Researcher: The target is the purine-binding chemotaxis protein CheW, from bacteria.

Target sequence: MMVQLATFTLGDHLYGIEVSRVQEVLRHQSRTRIPLAPNAVAGLVNLRGQVLTAIDLRSRLGLTPREDLDPMMVVVRISGETISLLVDSIGDVVTVDEETFEAPPDTLDDAGRELLRGAYKLSDRLLLALDTDRAVAA

Starting binder: SELEILLEFLKALFQFLEDNPDAKNFSDEQIVKVFNSIIKYMEPKARKVVEKFIKEVGFKELVEKFRKNELSEFTEEKLEKILKEIQ

Folding the sequences together gives this model.
Amino acid sequence: MMVQLATFTLGDHLYGIEVSRVQEVLRHQSRTRIPLAPNAVAGLVNLRGQVLTAIDLRSRLGLTPREDLDPMMVVVRISGETISLLVDSIGDVVTVDEETFEAPPDTLDDAGRELLRGAYKLSDRLLLALDTDRAVAA
Amino acid sequence: SELEILLEFLKALFQFLEDNPDAKNFSDEQIVKVFNSIIKYMEPKARKVVEKFIKEVGFKELVEKFRKNELSEFTEEKLEKILKEIQ
């Protein structure tokens, strides 16, 4: 069974989520800070009247901040909500075979493994399948 | 303190208006979405304080002050009075 994933990078790793969950991909928009919120909550984004919460996936995954990059946004639909995910860069849409699905790699820390559904082997690297619902949970 | 929590909430609303001048033209539903998005991600104790504040003041009043950029009318003295009422 073949599945399409929208891919993006965070650090040295390639992540993916199901294309059906992706509303759009754009350059990072300015955001308004939410007071007294967890560090992974990057703020509110106004996308032409659509108010979205932005989640900093680097922070969610326990990765060090990258102050030298202007992040990209992956806007996703989850359980009737729309959320913005901040990522380092956008990759291609990749088609994977579910038969190549495997458990999350042991090389990730506990925080990273908890946010993954698993991984797919690609010809030259591993594609980490993000659990989108867990990733946006505060 | 509870006063500090309310001040931070109002500051966030004011900052959103400064960052997004077109927000004055939002529908009531869009403005309520701004309020609820902030509240949803605040720590639980802070969220409860803000929820009680909004219940006492009313969403309609808060929406009108947001739209008219009149949030500064919630002075510290007025907020302290409101906090006494919800104790």
């Amino acid at each position: 069974m073949m599945v399409q994933l929208a891919t993006f990078t965070l650090g040295d790793h390639l992540y993916g989520i199901e294309v059906s969950r992706v509303q759009e991909v754009l350059r990072h928009q300015s955001r308004t800070r939410i007071p007294l919120a967890p560090n992974a909550v990057a703020g509110l984004v106004n996308l032409r009247g659509q108010v979205l919460t932005a989640i900093d996936l680097r922070s969610r995954l326990g990765l060090t901040p990258r102050e030298d990059l202007d992040p990209m946004m992956v806007v996703v639909r989850i359980s009737g909500e729309t959320i913005s995910l901040l990522v380092d860069s956008i990759g291609d849409v990749v088609t994977v075979d579910e038969e190549t699905f495997e458990a999350p790699p042991d090389t990730l820390d506990d925080a990273g493994r908890e946010l993954l559904r698993g991984a797919y082997k690609l010809s030259d690297r591993l594609l980490l399948a993000l659990d989108t619902d867990r990733a946006v949970a505060a | 303190s509870e006063l500090e929590i309310l001040l931070e909430f109002l500051k966030a609303l004011f900052q959103f208006l400064e960052d997004n001048p077109d927000a004055k033209n939002f529908s009531d539903e869009q403005i309520v979405k701004v309020f609820n998005s902030i509240i949803k991600y605040m720590e639980p104790k802070a969220r409860k304080v803000v929820e009680k504040f909004i219940k006492e003041v009313g969403f309609k009043e808060l929406v009108e002050k947001f739209r008219k950029n009149e949030l500064s009318e919630f002075t510290e003295e007025k907020l302290e009075k409101i906090l006494k009422e919800i104790q």

Modeller: Every structure and binding outcome here is a computational prediction, with nothing measured in an assay.

Researcher: Does changing the binder's Ala12 to Arg and Ser37 to Gln do anything to predicted binding?

Modeller: Yes, it weakens it greatly. Originally, Ala12 rests against target Pro35 and Ser37 against target Leu44, but the mutant has no reliable docked position. Either longer side chain might crowd the interface. The starting design remains our reference, the best so far.

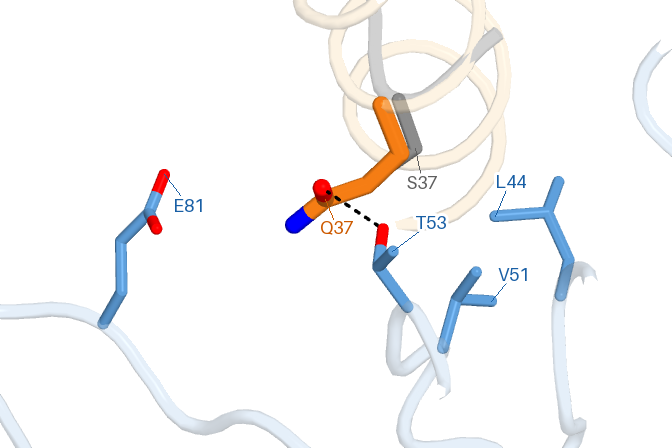
Ser37 to Gln near target Leu44, Val51, Thr53 and Glu81, with the old side chain gray, the new orange and target residues blue. These views use one predicted model apiece and draw its polar contacts as dashes; the text goes by what most predictions agree on, which may be fewer bonds.

Researcher: Is the mutant with Ala12 to Gln, Phe16 to Leu, Phe26 to Met and Ala46 to Gly an upgrade or a downgrade?

Modeller: A large predicted downgrade, again without convincing docking. In the reference, Phe16 lies against target Thr32, Leu44 and Asn46, Phe26 covers target Gly49 and Val51, and Ala46 grazes target Leu36. Losing two aromatic rings could be costly, but four simultaneous changes obscure the cause.

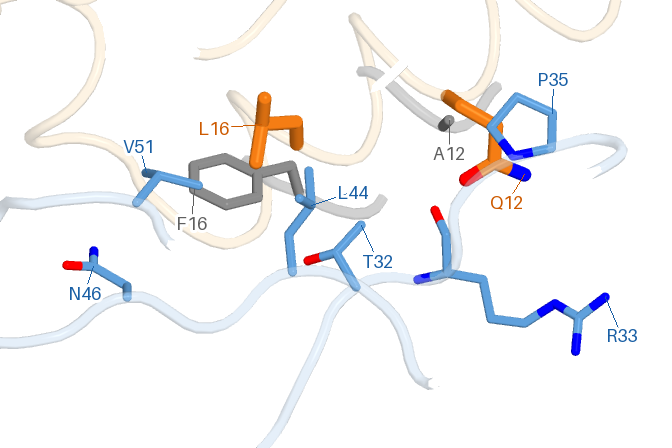
Phe16 to Leu and Ala12 to Gln near target Thr32, Pro35, Leu44 and Asn46.

Researcher: True or false: with Lys48 to Arg, the binder no longer binds as well as the reference.

Modeller: False; it is predicted to bind about as well. This helix 4 position stays positively charged, and neither side chain makes lasting contact with CheW.

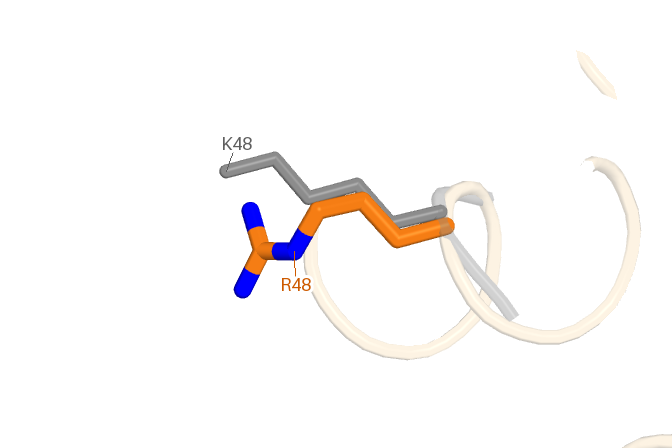
Lys48 to Arg, with no target residue close enough to draw.

Researcher: Do Ala12 to Leu and Phe16 to Ile affect binding?

Modeller: Yes, they sharply weaken it in the prediction, leaving no dependable placement. Both helix 1 positions stay hydrophobic, so shape may matter: leucine adds bulk beside target Pro35, while isoleucine lacks the ring that meets target Leu44.

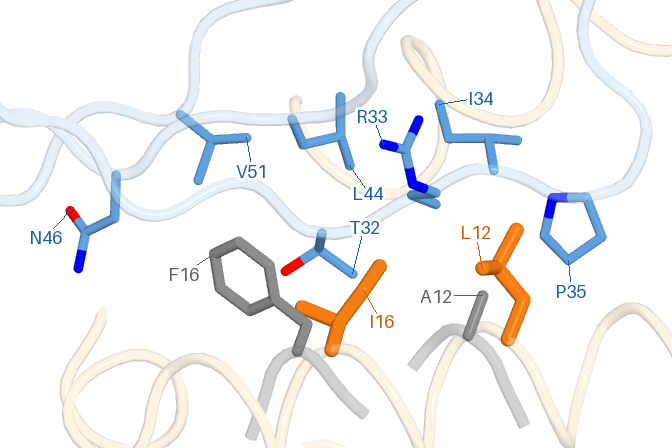
Phe16 to Ile and Ala12 to Leu near target Thr32, Ile34, Pro35 and Leu44.

Researcher: Upgrade or downgrade: Phe26 to Ile, Gln30 to Ile, Ser37 to Ala and Glu43 to Pro?

Modeller: A steep downgrade, as modelled. Ile26 loses hold of target Gly49 and Val51. Ile30 touches Gly49 but cannot make glutamine's hydrogen bond to its backbone. Pro43, lacking an amide hydrogen, merely packs against target Leu36 where Glu43 made a backbone hydrogen bond. Ala37 still meets target Leu44, but the binder's Phe16 no longer does. Any of these losses could contribute.

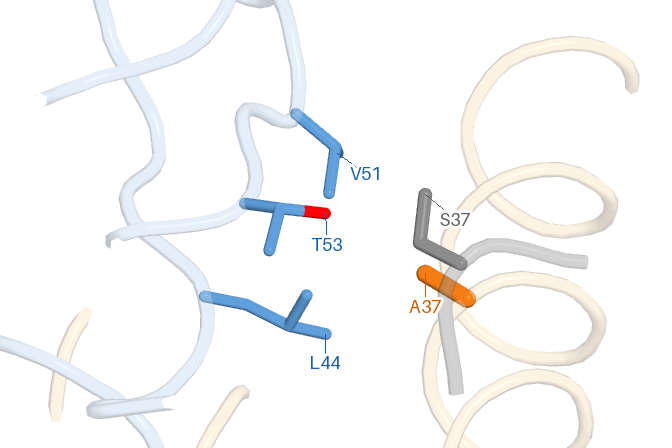
Ser37 to Ala near target Leu44, Val51 and Thr53.

Researcher: True or false: Glu8 to Phe with Tyr41 to Val binds less well than the reference.

Modeller: False; it is predicted to bind better, and becomes the reference. Phe8 adds target Leu36 to the Pro35 contact that glutamate made. In helix 3, valine keeps tyrosine's contacts with target Ile34 and Val41, gives up target Thr53, Ile55 and Ala138, and gains target Ala37. The binder's Ala12 loosens from Pro35, and its Glu43 loses the backbone bond. A snugger hydrophobic fit along this target loop may outweigh those losses, though neither change is isolated.

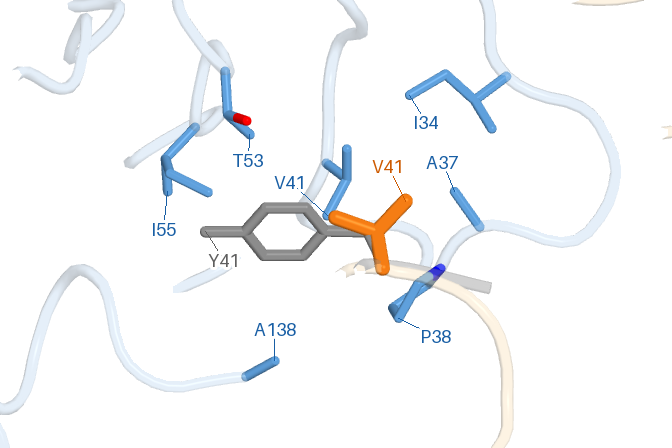
Tyr41 to Val near target Ile34, Ala37, Val41, Thr53, Ile55 and Ala138.

Researcher: Does Ala12 to Thr alone do anything?

Modeller: Yes, it strengthens predicted binding, and we carry it forward. Alanine only brushes target Thr32 and Pro35, whereas threonine packs against target Ile34, although the binder's Ser37 slips off target Leu44. Threonine probably fills a small gap. Arg, Gln and Leu may be too long, but they came with other changes on an earlier reference.

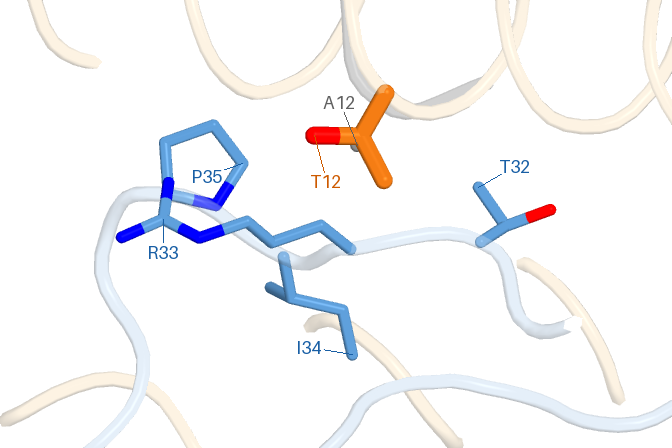
Ala12 to Thr near target Thr32, Arg33, Ile34 and Pro35.

Researcher: Is Gln15 to Ser an upgrade or a downgrade?

Modeller: Neither; a sideways move in the prediction. Glutamine leans on target Thr32 and the shorter serine hardly reaches it, so that contact seems to contribute little. Gln15 stays.

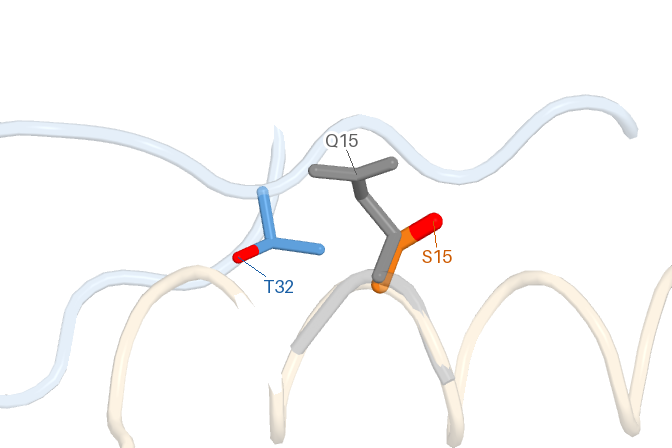
Gln15 to Ser beside target Thr32.

Researcher: True or false: Lys40 to Asn makes the binder bind less well.

Modeller: False; computed binding is about the same, so Lys40 stays. The salt bridge to target Glu81 disappears, while the binder's Ser37 regains target Leu44. Either that compensates or the bridge is worth little.

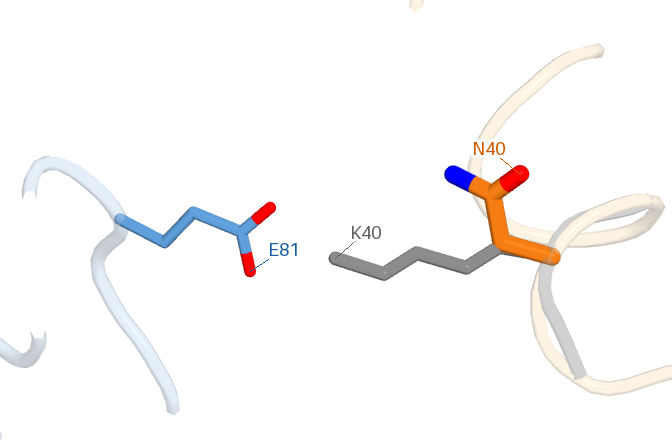
Lys40 to Asn beside target Glu81.

Researcher: Do Ile5 to Val and Phe14 to Lys alter binding?

Modeller: Not really, they are predicted to be neutral, and the reference holds. Valine is a carbon smaller but still reaches target Leu36, and position 14 has no consistent target partner either way.

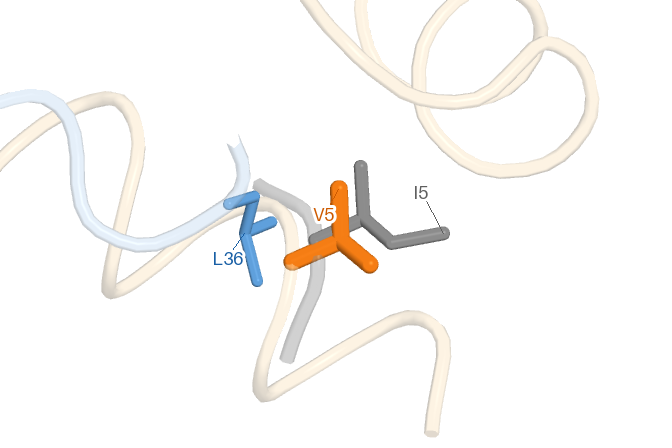
Ile5 to Val beside target Leu36.

Researcher: Is Phe8 to Tyr with Val41 to Ile an upgrade or a downgrade?

Modeller: A large predicted downgrade, which the contacts don't explain. Tyr8 still meets target Pro35 and Leu36, Ile41 still meets target Ile34, Ala37 and Val41, and the binder's Ser37 regains target Leu44. The added hydroxyl or the added carbon may fit poorly.

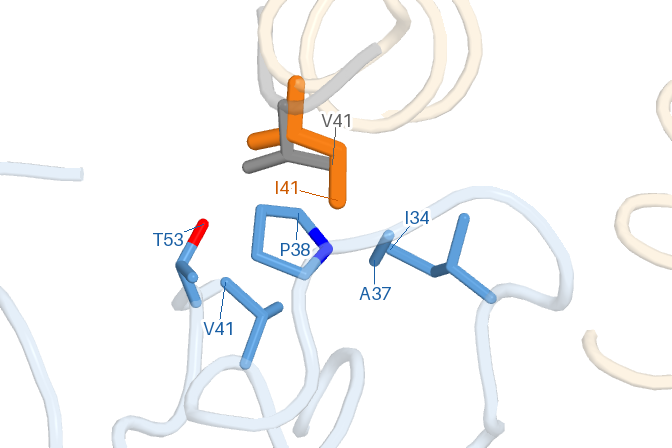
The binder's Val41 to Ile near target Ile34, Ala37, Pro38, Val41 and Thr53.

Researcher: True or false: Lys40 to Gly binds less well than the reference.

Modeller: False; it is expected to do about as well, so nothing is adopted. The bridge to target Glu81 goes again, this time with no compensating contact. It looks dispensable, perhaps because water competes for the charges.

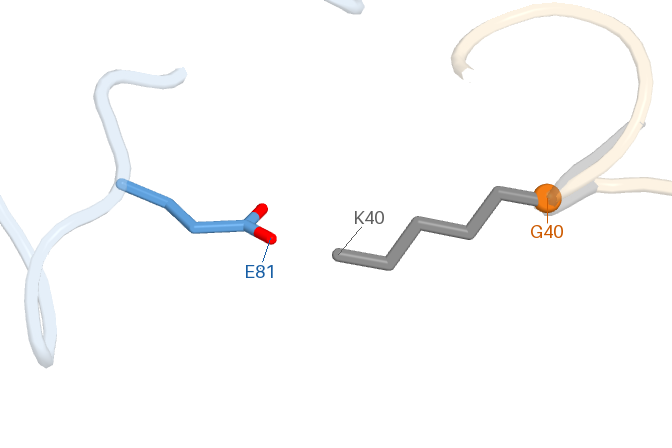
Lys40 to Gly beside target Glu81.

Researcher: Do Gln15 to Met and Phe26 to Lys have any effect?

Modeller: Yes, predicted binding falls drastically, with no trustworthy docking. Gln15, beside target Thr32, tolerates serine, so I suspect position 26, where a charged chain replaces the ring covering target Gly49 and Val51. Methionine isn't cleared, though.

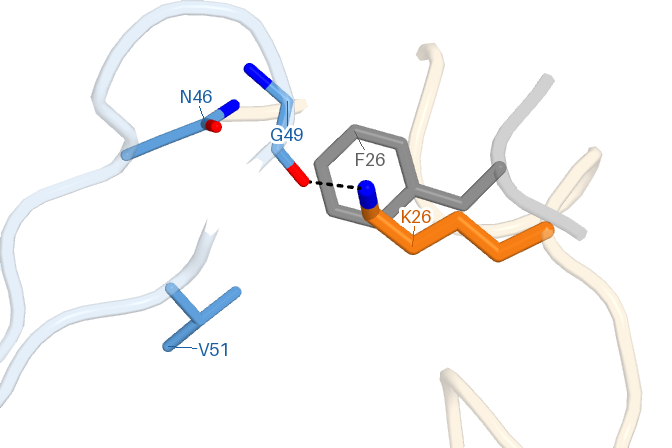
Phe26 to Lys near target Asn46, Gly49 and Val51.

Researcher: Upgrade or downgrade: Glu4 to Tyr, Phe8 to Glu, Glu85 to Leu and Gln87 to Asn?

Modeller: A predicted upgrade, and all four enter the reference. Tyr4 grazes target Leu36, where Glu4 had no steady contact. The restored Glu8 keeps Leu36 but loses target Pro35, and the binder's Met42 now packs against Leu36 too. Positions 85 and 87 have no regular target partners before or after. More cover for that leucine may help, but no single change earns the credit. Evidently position 8 needn't be aromatic here.

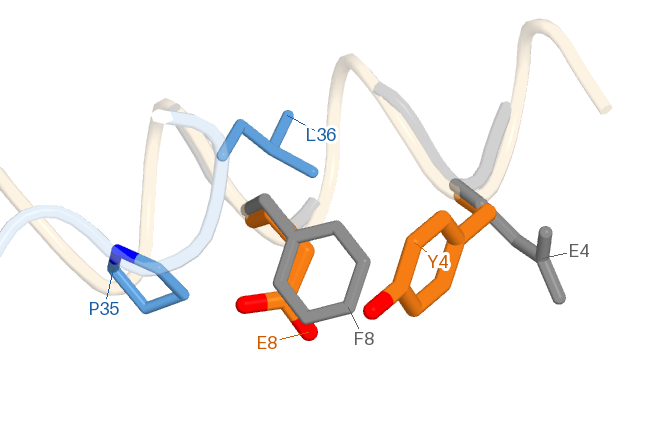
Phe8 to Glu and Glu4 to Tyr near target Pro35 and Leu36.

Researcher: True or false: Ile5 to Val with Glu56 to Lys falls short of the reference.

Modeller: False; modelled binding is similar, and the reference stands. Valine again preserves the contact with target Leu36, and the charge reversal in helix 4 involves no steady contact with CheW.

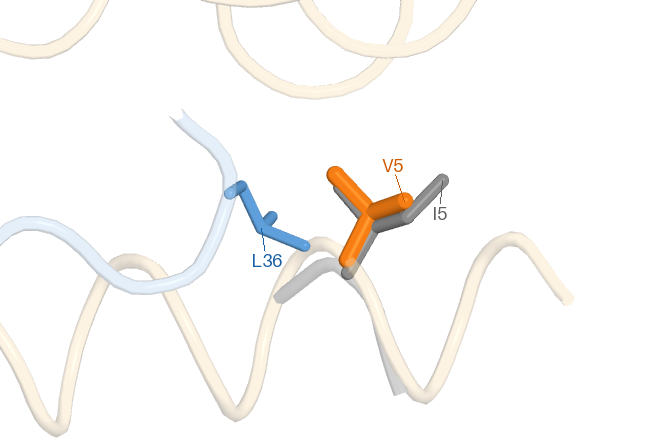
Ile5 to Val next to target Leu36.

Researcher: Do Leu7 to Gln and Ile54 to Val do anything to binding?

Modeller: Not really, the prediction is neutral, so neither is kept. Neither position engages the target before or after. The binder's Phe26 loses target Val51, apparently at little cost.

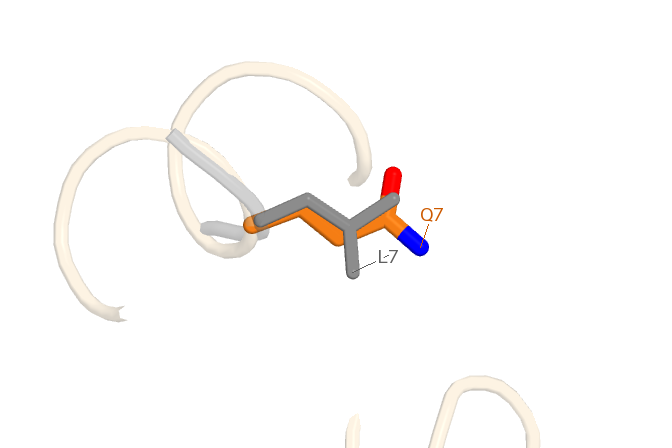
Leu7 to Gln, with no target residue close enough to draw.

Researcher: On this reference, is Lys48 to Arg an upgrade or a downgrade?

Modeller: Neither; another predicted sideways move. Both side chains still lack a stable partner on CheW, and lysine stays.

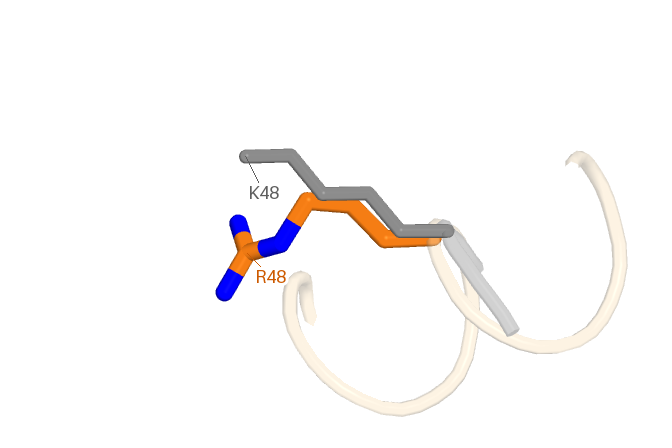
Lys48 to Arg, with no target residue near enough to show.

Researcher: True or false: with the binder's Val41 to Met, binding no longer matches the reference.

Modeller: True, it is predicted to bind less well. Methionine keeps target Val41 but loses target Ile34 and Ala37. Compact valine seems to suit this hydrophobic spot better than a long, flexible chain.

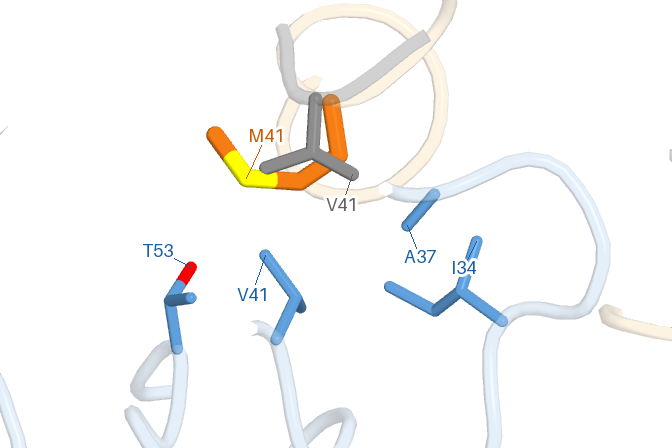
The binder's Val41 to Met near target Ile34, Ala37, Val41 and Thr53.

Researcher: Which design comes out best overall?

Modeller: The one combining Glu4 to Tyr, Ala12 to Thr, Tyr41 to Val, Glu85 to Leu and Gln87 to Asn. It is predicted to bind far better than the start, with a confidently modelled interface.

Final binder: SELYILLEFLKTLFQFLEDNPDAKNFSDEQIVKVFNSIIKVMEPKARKVVEKFIKEVGFKELVEKFRKNELSEFTEEKLEKILKLIN

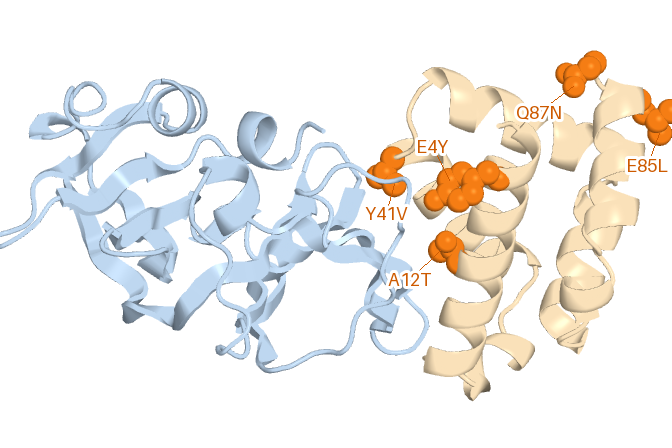
The final complex, with the target pale blue, the binder pale orange and side chains that differ from the start as orange spheres.

Researcher: What does CheW want from a binder?

Modeller: The predictions favor compact side chains around target Ile34: threonine at binder position 12 and valine at 41, alongside Ile38. Target Leu36 is covered by the binder's Met42, Glu8 and position 5, where Ile or Val serves.

They also favor keeping the binder's Phe16 against target Thr32 and Leu44, and its Phe26 and Val34 over the target's Gly49 and Val51 patch. Binder Asp19, Asn20 and Gln30 supply hydrogen bonds to target Thr32, Asn46 and the Gly49 backbone, respectively, though their individual worth is untested. The binder's Gln15 contact and Lys40 salt bridge appear optional.

Avoid methionine at binder position 41. Be wary of isoleucine there, long side chains at 12, and replacing Phe16 or Phe26, although those warnings rest on mutants with several changes.